# Mutations at the interface of a minibinder and a DUF1854 protein

The target was a DUF1854 domain-containing protein from Eubacteriales.

Target sequence: MERIYIDNDMARFTRRDLTLVDMDLYDGRHFERLEPRRLFPITGTQKYITLLDEEGEEVAVIRDLTTLPAEDRRIIEECLDEYYHIPKIIKIKSCEERFGVTKFYCVTDRGECTIEVNNIIHQIKLTHGIRVLFRDNDDNRYEVPDIRRLDSKSRSILDDYL

Starting binder sequence: GRTVEERVREALERAIAALEKPLPENFYPLLIMTFETEEGEVLISEHLVTEVTEEAVAREARTVLSVARENGMELKSIRIRIVNPDEANQ

Co-folded model of the target and the binder:
Amino acid sequence: MERIYIDNDMARFTRRDLTLVDMDLYDGRHFERLEPRRLFPITGTQKYITLLDEEGEEVAVIRDLTTLPAEDRRIIEECLDEYYHIPKIIKIKSCEERFGVTKFYCVTDRGECTIEVNNIIHQIKLTHGIRVLFRDNDDNRYEVPDIRRLDSKSRSILDDYL
Amino acid sequence: GRTVEERVREALERAIAALEKPLPENFYPLLIMTFETEEGEVLISEHLVTEVTEEAVAREARTVLSVARENGMELKSIRIRIVNPDEANQ
């Protein structure tokens, strides 16, 4: 029941991936693959950053980013910037393959888009067991937050490339 | 008073009733919760969620309320708005 608050230099963060960090607490506890999220992304972007595990459960809360050592603050801020800039794919409407390029016609939370991929193995990755990251040919990033929530057509299309 | 669950249920029912389109089965709605402190300060929580049930929304609200209390803030009201990303792409 007791929430872990991170203040000042209580933790060290290591960048694990695009939006993920590992955390080492001074008391020796180690946590991996945590995703920072702003509790109040509109009204208080520097305070109350939740750290969520792979199951979406709160592990800790950073009370105020400005109290962190500079390197740890930078790591957390970079993860937050990536999370809030990555379009979230809601639906894959269709897919076509032409001349070595695969085009995914998608609906995202930022609007409709076309994701062009010419190297499936490197550009589409299943992570966390349920999350799929896309990198298009221009190195733009997109994600399916939870493949289990995709409609059956979208899943059928995506499954051919996982 | 009313419990967090009852306050959330009432606010969620109003939010669903305000939708112009029914919520599709395969969407990630943007859940916006607005909290007001006793001192009049406004805090806005905004998240993409995988489900919009009373239980799931109440869990999110309890997280916000518990963090607020632990840090000396008393929140007096909860308002909820649901935004369909397909309709809010501007």
């Amino acid at each position: 029941m007791e929430r872990i608050y991170i203040d000042n230099d209580m933790a060290r963060f290591t960048r694990r991936d695009l939006t993920l960090v590992d955390m080492d607490l001074y008391d020796g506890r180690h946590f991996e693959r945590l995703e920072p999220r702003r509790l109040f992304p509109i009204t208080g972007t520097q305070k109350y950053i939740t750290l969520l595990d792979e199951e979406g459960e709160e592990v800790a809360v950073i009370r105020d980013l400005t109290t962190l050592p500079a390197e740890d603050r930078r790591i957390i801020e970079e993860c937050l910037d990536e999370y809030y800039h990555i379009p979230k794919i809601i639906k894959i409407k269709s897919c076509e393959e032409r001349f070595g390029v695969t085009k995914f016609y998608c609906v995202t939370d930022r609007g409709e888009c076309t994701i062009e991929v010419n190297n499936i193995i490197h550009q589409i990755k299943l992570t966390h067991g349920i999350r799929v990251l896309f990198r298009d040919n221009d190195d733009n990033r997109y994600e399916v937050p939870d493949i289990r929530r995709l409609d059956s057509k979208s899943r059928s299309i995506l499954d051919d490339y996982l | 008073g009313r419990t967090v669950e009852e306050r959330v249920r009432e606010a969620l029912e109003r939010a669903i009733a305000a939708l112009e389109k029914p919520l599709p089965e395969n969407f990630y709605p943007l859940l916006i919760m607005t909290f007001e402190t006793e001192e009049g300060e406004v805090l806005i929580s905004e998240h993409l969620v995988t489900e919009v049930t009373e239980e799931a929304v109440a869990r999110e609200a309890r997280t916000v309320l518990s963090v607020a209390r632990e840090n000396g803030m008393e929140l007096k009201s909860i308002r909820i708005r649901i935004v369909n990303p397909d309709e809010a792409n501007q």

All structures and outcomes here come from computational prediction, not from measurements of binding.

## The binder's second strand and second helix

Design 1 changed the starting binder from F to H at position 27, L to I at position 43 and E to I at position 51. Predicted binding was weaker, and the mutations were dropped. On the binder's second strand, L43 had rested against target F40, whereas isoleucine only grazed target F40 and T43, perhaps because it branches closer to the backbone. In the binder's loops, I51 gave up a salt bridge to target R149, and H27 lost a faint contact with target I90.

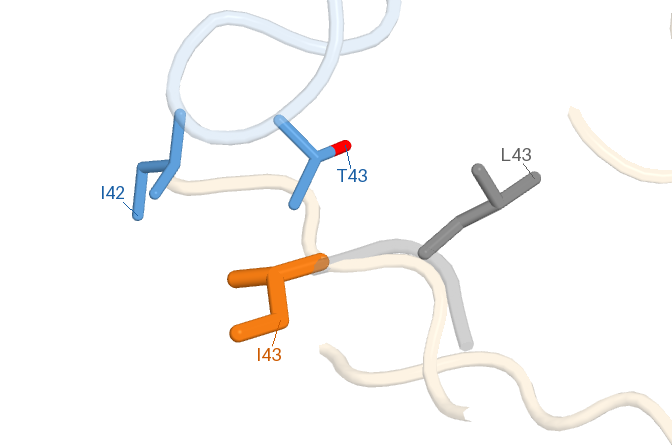
L to I at binder position 43 near target I42 and T43, with the old binder laid onto the new pose, the old side chain gray, the new one orange and target residues blue. Each close-up shows one of several predicted models, with close polar atoms joined by dashes; the text counts only contacts that most of the models share.

Design 2 carried L to M at position 43, V to F at position 67 and N to D at position 89. The set was predicted to be strongly deleterious and was discarded. The binder could no longer be placed reliably, leaving only the old contacts as a guide. Its V67, on the second helix, had nestled among target R3, L39 and Y48, where a phenyl ring may have been too large. The contact of binder L43 with target F40 was also at stake, while loop residue N89 had only brushed target G111.

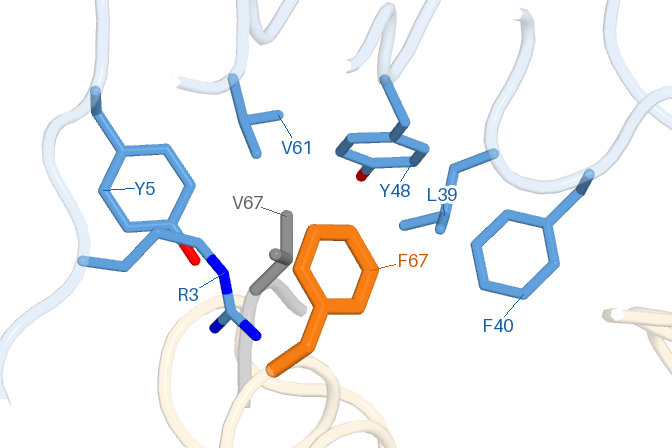
V to F at binder position 67, with target R3, Y5, L39, F40, Y48 and V61.

Design 3 combined V to K at position 42, I to V at position 44 and N to H at position 89. It was predicted to be neutral, so the starting binder remained the best design so far. Binder V44, on the second strand, kept the packing against target I42 and T43 and the backbone hydrogen bond to T43, suggesting that isoleucine's extra carbon was dispensable. Binder position 42 still only skimmed target T43, and H89 made no lasting contact.

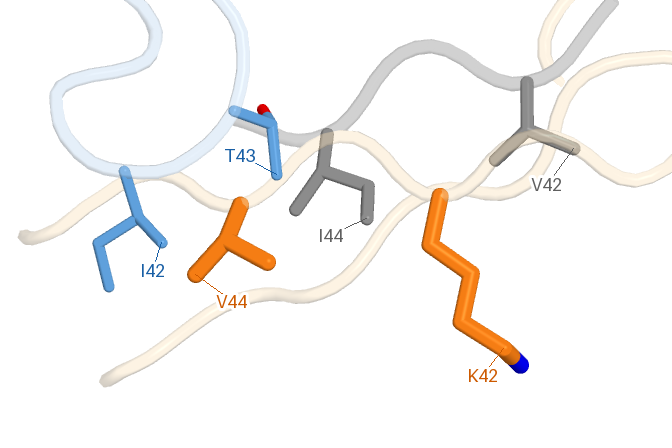
I to V at binder position 44 and V to K at position 42, with target I42 and T43.

Design 4 introduced N to R at position 26, E to F at position 70 and P to H at position 85. The predicted loss was large, and none was kept. No dependable binding pose emerged. On the binder's second helix, E70 had formed a salt bridge with target R3 and a hydrogen bond with target Y5, neither of which a phenylalanine side chain can supply. The loop mutations may also have mattered, since binder P85 had leaned on target I90 and binder N26 had grazed target R149 and D151.

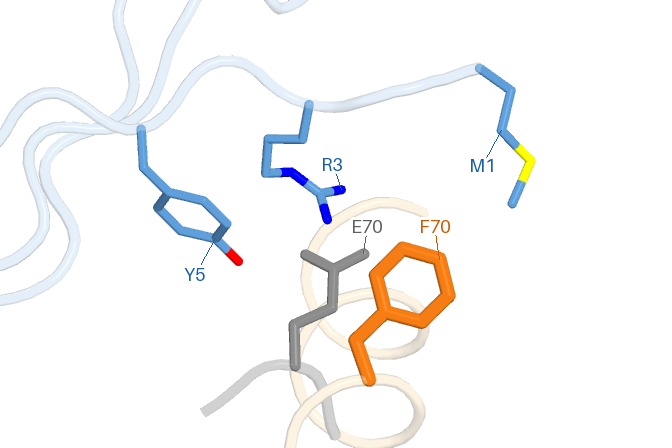
E to F at binder position 70, with the variant laid onto the earlier pose beside target M1, R3 and Y5.

Design 5 had Y to M at position 28, I to F at position 44 and V to F at position 64. Predicted binding was much weaker, and the starting binder stayed. The pose shifted, and binder loop residue 28 left target P145, D146 and R149 for H122. Binder F44 kept its backbone hydrogen bond but stopped packing against target T43, while F64, on the second helix, held target L39 but lost F40. Other binder residues gained contacts with target F40 and Y48 and lost some with K88, R149 and R3. The two added rings may have pushed the binder aside.

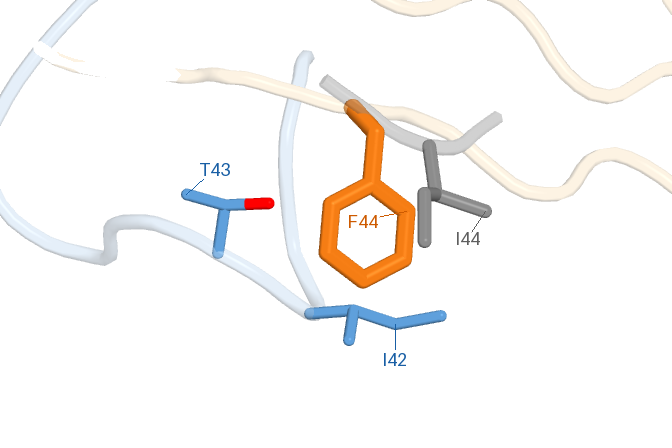
I to F at binder position 44 near target I42 and T43, with the old binder laid onto the new pose.

Design 6 brought together I to E at position 44, T to S at position 50 and E to L at position 70. These were expected to hurt badly and were not retained. The model could not settle on a placement. A charge beside hydrophobic target I42 and the removal of the acid facing target R3 were both plausible causes. Binder T50, in a loop, had also lain against target R149.

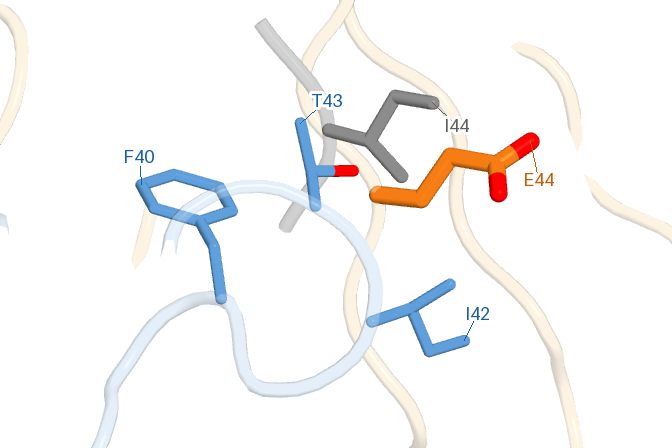
I to E at binder position 44, with target F40, I42 and T43.

## Around target F40, I42 and R149

Design 7 changed Y to M at position 28, T to S at position 63 and A to L at position 68. It was predicted to be beneficial and became the best design so far, with all three mutations carried forward. On the binder's second helix, A68 had made no stable contact, but leucine reached target F40, as binder S45 now did too. Binder S63 replaced glancing contacts with a backbone hydrogen bond to target R3. Binder M28 kept only target R149, and binder L48, T50 and V64 lost their packing against target K88, R149 and L39, respectively. Better burial of target F40 may have outweighed these losses, though no mutation was tested alone.

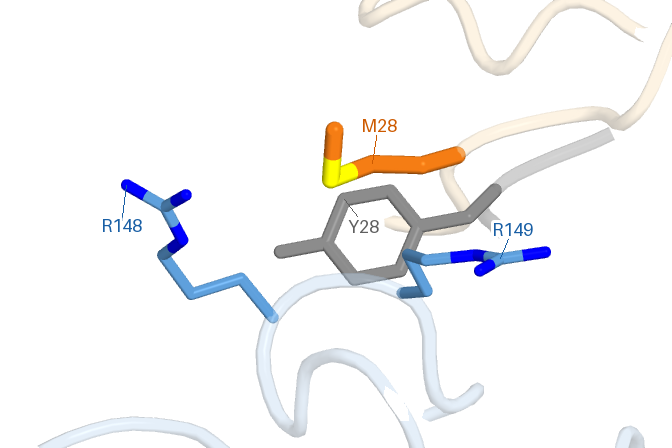
Y to M at binder position 28 near target R148 and R149, with the old binder laid onto the new pose.

Design 8 added E to D at position 25, I to T at position 44 and E to W at position 70. Predicted binding fell far below that of design 7, which was kept. In a shifted pose, binder W70 lay against target Y5 and R63 without the former salt bridge to R3, and both it and binder N71 lacked the earlier hydrogen bonds to target Y5. Binder T44 touched target I42 but lost T43, while binder loop position 25 stayed out of contact. Aromatic packing seemed a poor substitute for the helix's polar bonds.

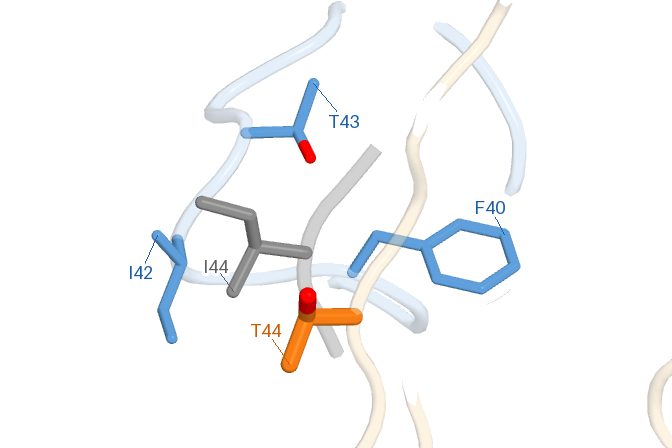
I to T at binder position 44, with target F40, I42 and T43.

Design 9 tried L to Y at position 30, L to E at position 48 and S to T at position 66. The combination was predicted to be very harmful and was dropped. Binder S66, on the second helix, had hydrogen-bonded to target R3, which threonine hardly reached. On the second strand, binder E48 lost leucine's contact with target R149 and formed no salt bridge, despite the opposite charges. Position 30, on the binder's first strand, remained off the interface, and binder E46 gained packing against target I42.

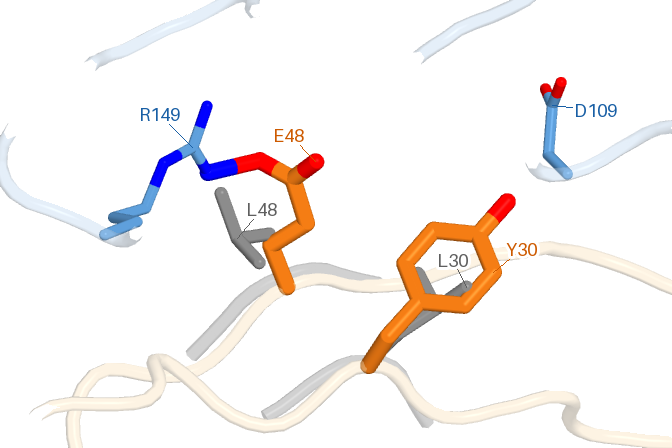
L to E at binder position 48 and L to Y at position 30, with target D109 and R149.

Design 10 altered the second strand with I to S at position 44, E to T at position 46 and L to I at position 48. These were predicted to be harmless but brought no gain, so design 7 stayed. Binder S44 retained contact with target I42 and the backbone hydrogen bond to T43. Binder T46 touched target I42 as well as P41, and binder I32 also reached I42. Binder I48 met target I90 and made a backbone hydrogen bond to target R149. The additions may have offset the packing that serine lost against target T43.

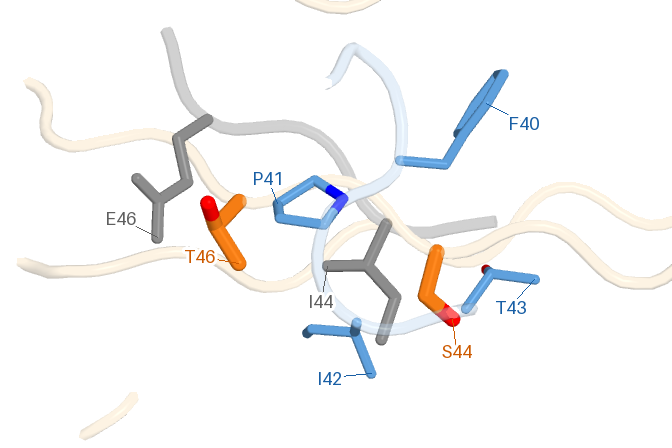
I to S at binder position 44 and E to T at position 46, with target F40, P41, I42 and T43.

Design 11 carried F to Y at position 27, L to D at position 30 and I to D at position 44. The result was a predicted loss, and it was set aside. Binder F27 had packed against target D151, whereas tyrosine only brushed target R149. Binder D44 kept the same contacts that serine had, and D30 made none, so contacts explained little at these two positions. Partly burying a charge may have been costly.

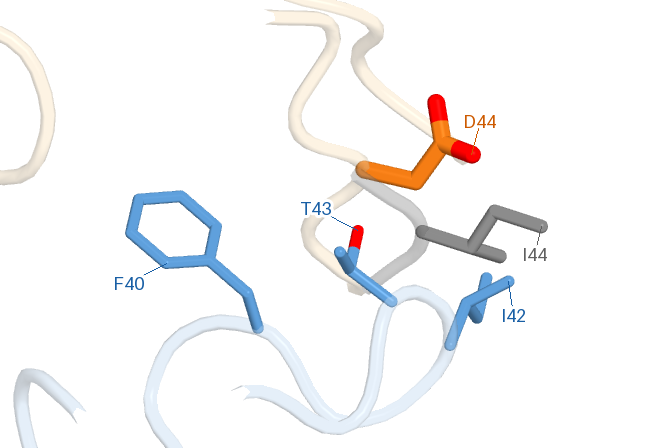
I to D at binder position 44, with target F40, I42 and T43.

## Around target R3, Y5, Y48 and R63, and the neighboring loop

Design 12 changed the second helix with S to A at position 66, E to D at position 70 and N to W at position 71. Predicted binding was far weaker, leaving design 7 in place. No trustworthy pose was found. Alanine removed the hydroxyl that had faced target R3, and aspartate shortened the acid paired with it. Tryptophan put a bulky ring where binder N71 had hydrogen-bonded to target Y5 and R63. Together they probably disrupted this polar network.

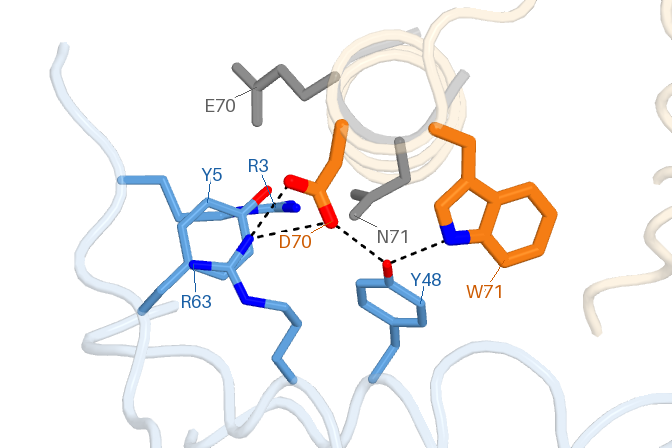
N to W at binder position 71 and E to D at position 70, with target R3, Y5, Y48 and R63.

Design 13 combined I to T at position 44, E to D at position 70 and N to D at position 71. It gave a predicted gain and, with all three mutations, became the best design so far. Binder D71 formed a salt bridge with target R63 where asparagine had offered a hydrogen bond, and it also made a hydrogen bond to target Y48 and a backbone one to Y5. Binder D70 lost its hydrogen bond to target Y5 but kept the salt bridge to R3.

Binder T44, branched like isoleucine but bearing a hydroxyl, preserved the packing and added a hydrogen bond to target T43, along with backbone-to-backbone bonds to target I42 and T43. As the pose shifted, binder I32, F35 and V64 gained target I42, F40 and L39, respectively, while binder M28 and M73 lost target R149 and Y48. Both T44 and D70 had appeared in designs with large predicted losses, so their value may have depended on the accompanying mutations.

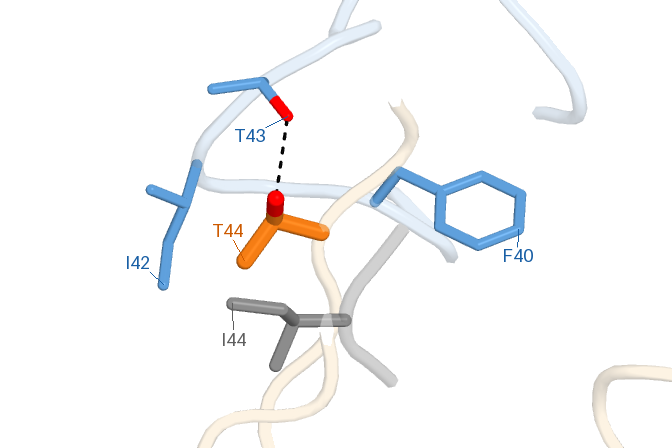
I to T at binder position 44, with target F40, I42 and T43.

Design 14 introduced L to M at position 43, L to Y at position 48 and S to A at position 66. It was predicted to be strongly deleterious relative to design 13 and was discarded. Binder M43 held target F40 but lost target Y48, and binder A66 lost the hydrogen bonds to target R3. The pose moved, costing the second strand some backbone bonding. New contacts from binder Y48 to target R149, binder S63 to target R3 and binder D70 to target Y5 apparently did not compensate.

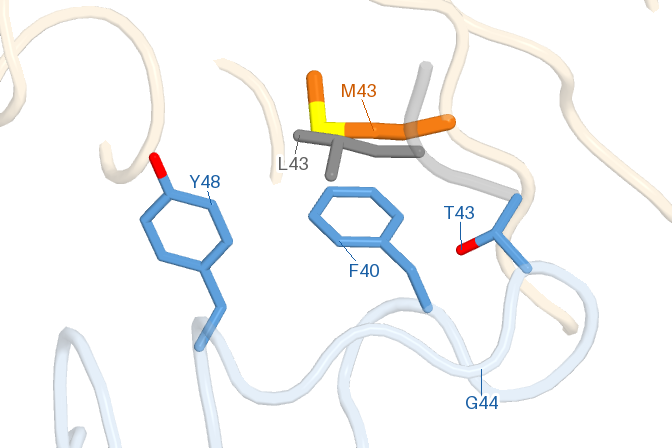
L to M at binder position 43, with target F40, T43, G44 and Y48.

Design 15 had F to H at position 27, L to K at position 43 and S to G at position 45. These were expected to hurt greatly, and design 13 stayed. Like methionine, binder K43 reached target F40 but not Y48. Binder G45 only skimmed target L39, F40 and P41, where serine had packed against F40, and binder H27 gained only faint contacts around target D151. In the shifted pose, binder V42 and T44 lost hydrogen bonds to target T43. A charge on an aromatic patch and a flexible glycine may both have unsettled the strand.

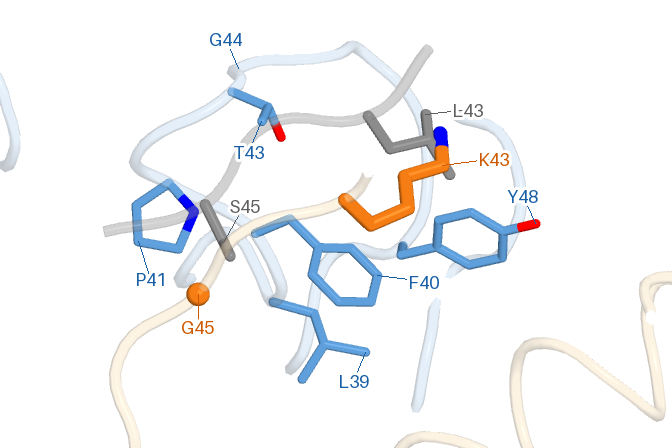
L to K at binder position 43 and S to G at position 45, with target L39, F40, P41, T43, G44 and Y48.

Design 16 tried M to I at position 28, L to P at position 48 and D to W at position 71. Predicted binding was weaker, and the mutations were not kept. The binder adopted a different pose, with its W71 against target F40, K47 and Y48 and away from Y5 and R63. Binder I28 gained packing and a backbone bond with target R148, while binder position 48 still made no lasting contact. Losing the salt bridge to target R63 may have cost more than the new packing returned.

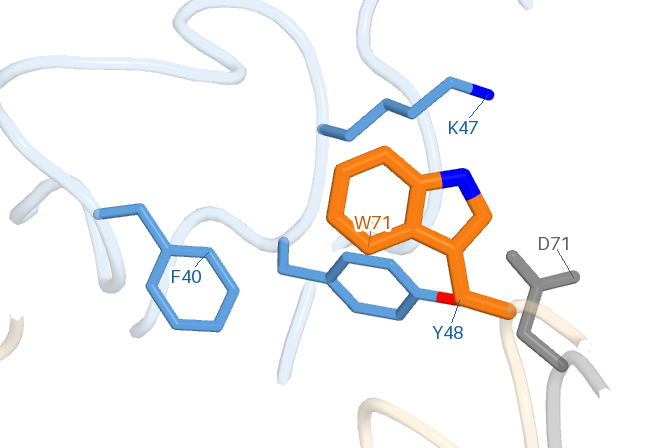
D to W at binder position 71 near target F40, K47 and Y48, with the old binder laid onto the new pose.

## The whole interface

Design 13 was the best overall, with a confidently modelled interface and much stronger predicted binding than the start. Its mutated residues were M28, T44, S63, L68, D70 and D71.

Final binder sequence: GRTVEERVREALERAIAALEKPLPENFMPLLIMTFETEEGEVLTSEHLVTEVTEEAVAREARSVLSVLRDDGMELKSIRIRIVNPDEANQ

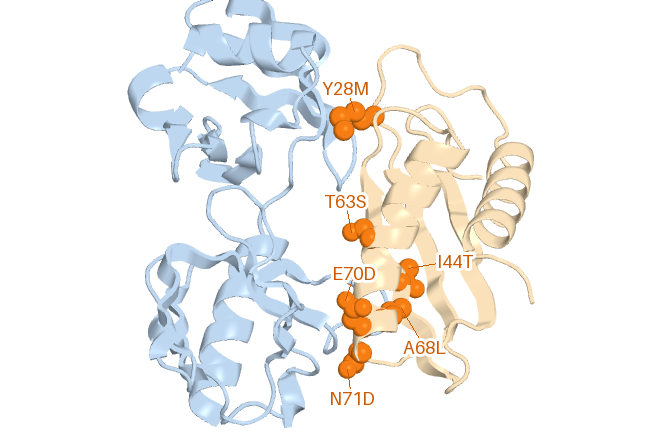
The whole final complex, with the target pale blue, the binder pale orange and side chains that differ from the start as orange spheres.

Because mutations always came in groups, the preferences at single positions are inferences. The predictions favored hydrophobic cover for target L39, F40 and Y48, supplied by binder F35, L43, V64, V67 and L68. They also favored a strand bonded through its backbone to target I42 and T43. Threonine at binder position 44 offered both packing and hydrogen bonding there, although isoleucine, valine and serine were tolerated. On the helix, they favored serine at binder position 66 and an acid at 70 facing target R3, with aspartate at 71 facing target Y5, Y48 and R63. Contacts near target R149 appeared dispensable in the final pose.

The predictions disfavored designs that replaced binder L43 or S66, put an acid or phenylalanine at 44 or glycine at 45, removed the acid at 70, or placed large aromatic rings at 64, 67 or 71. They favored moderately sized hydrophobic side chains around target F40, flanked by a hydrogen-bonded strand and short polar side chains matched to target R3 and R63.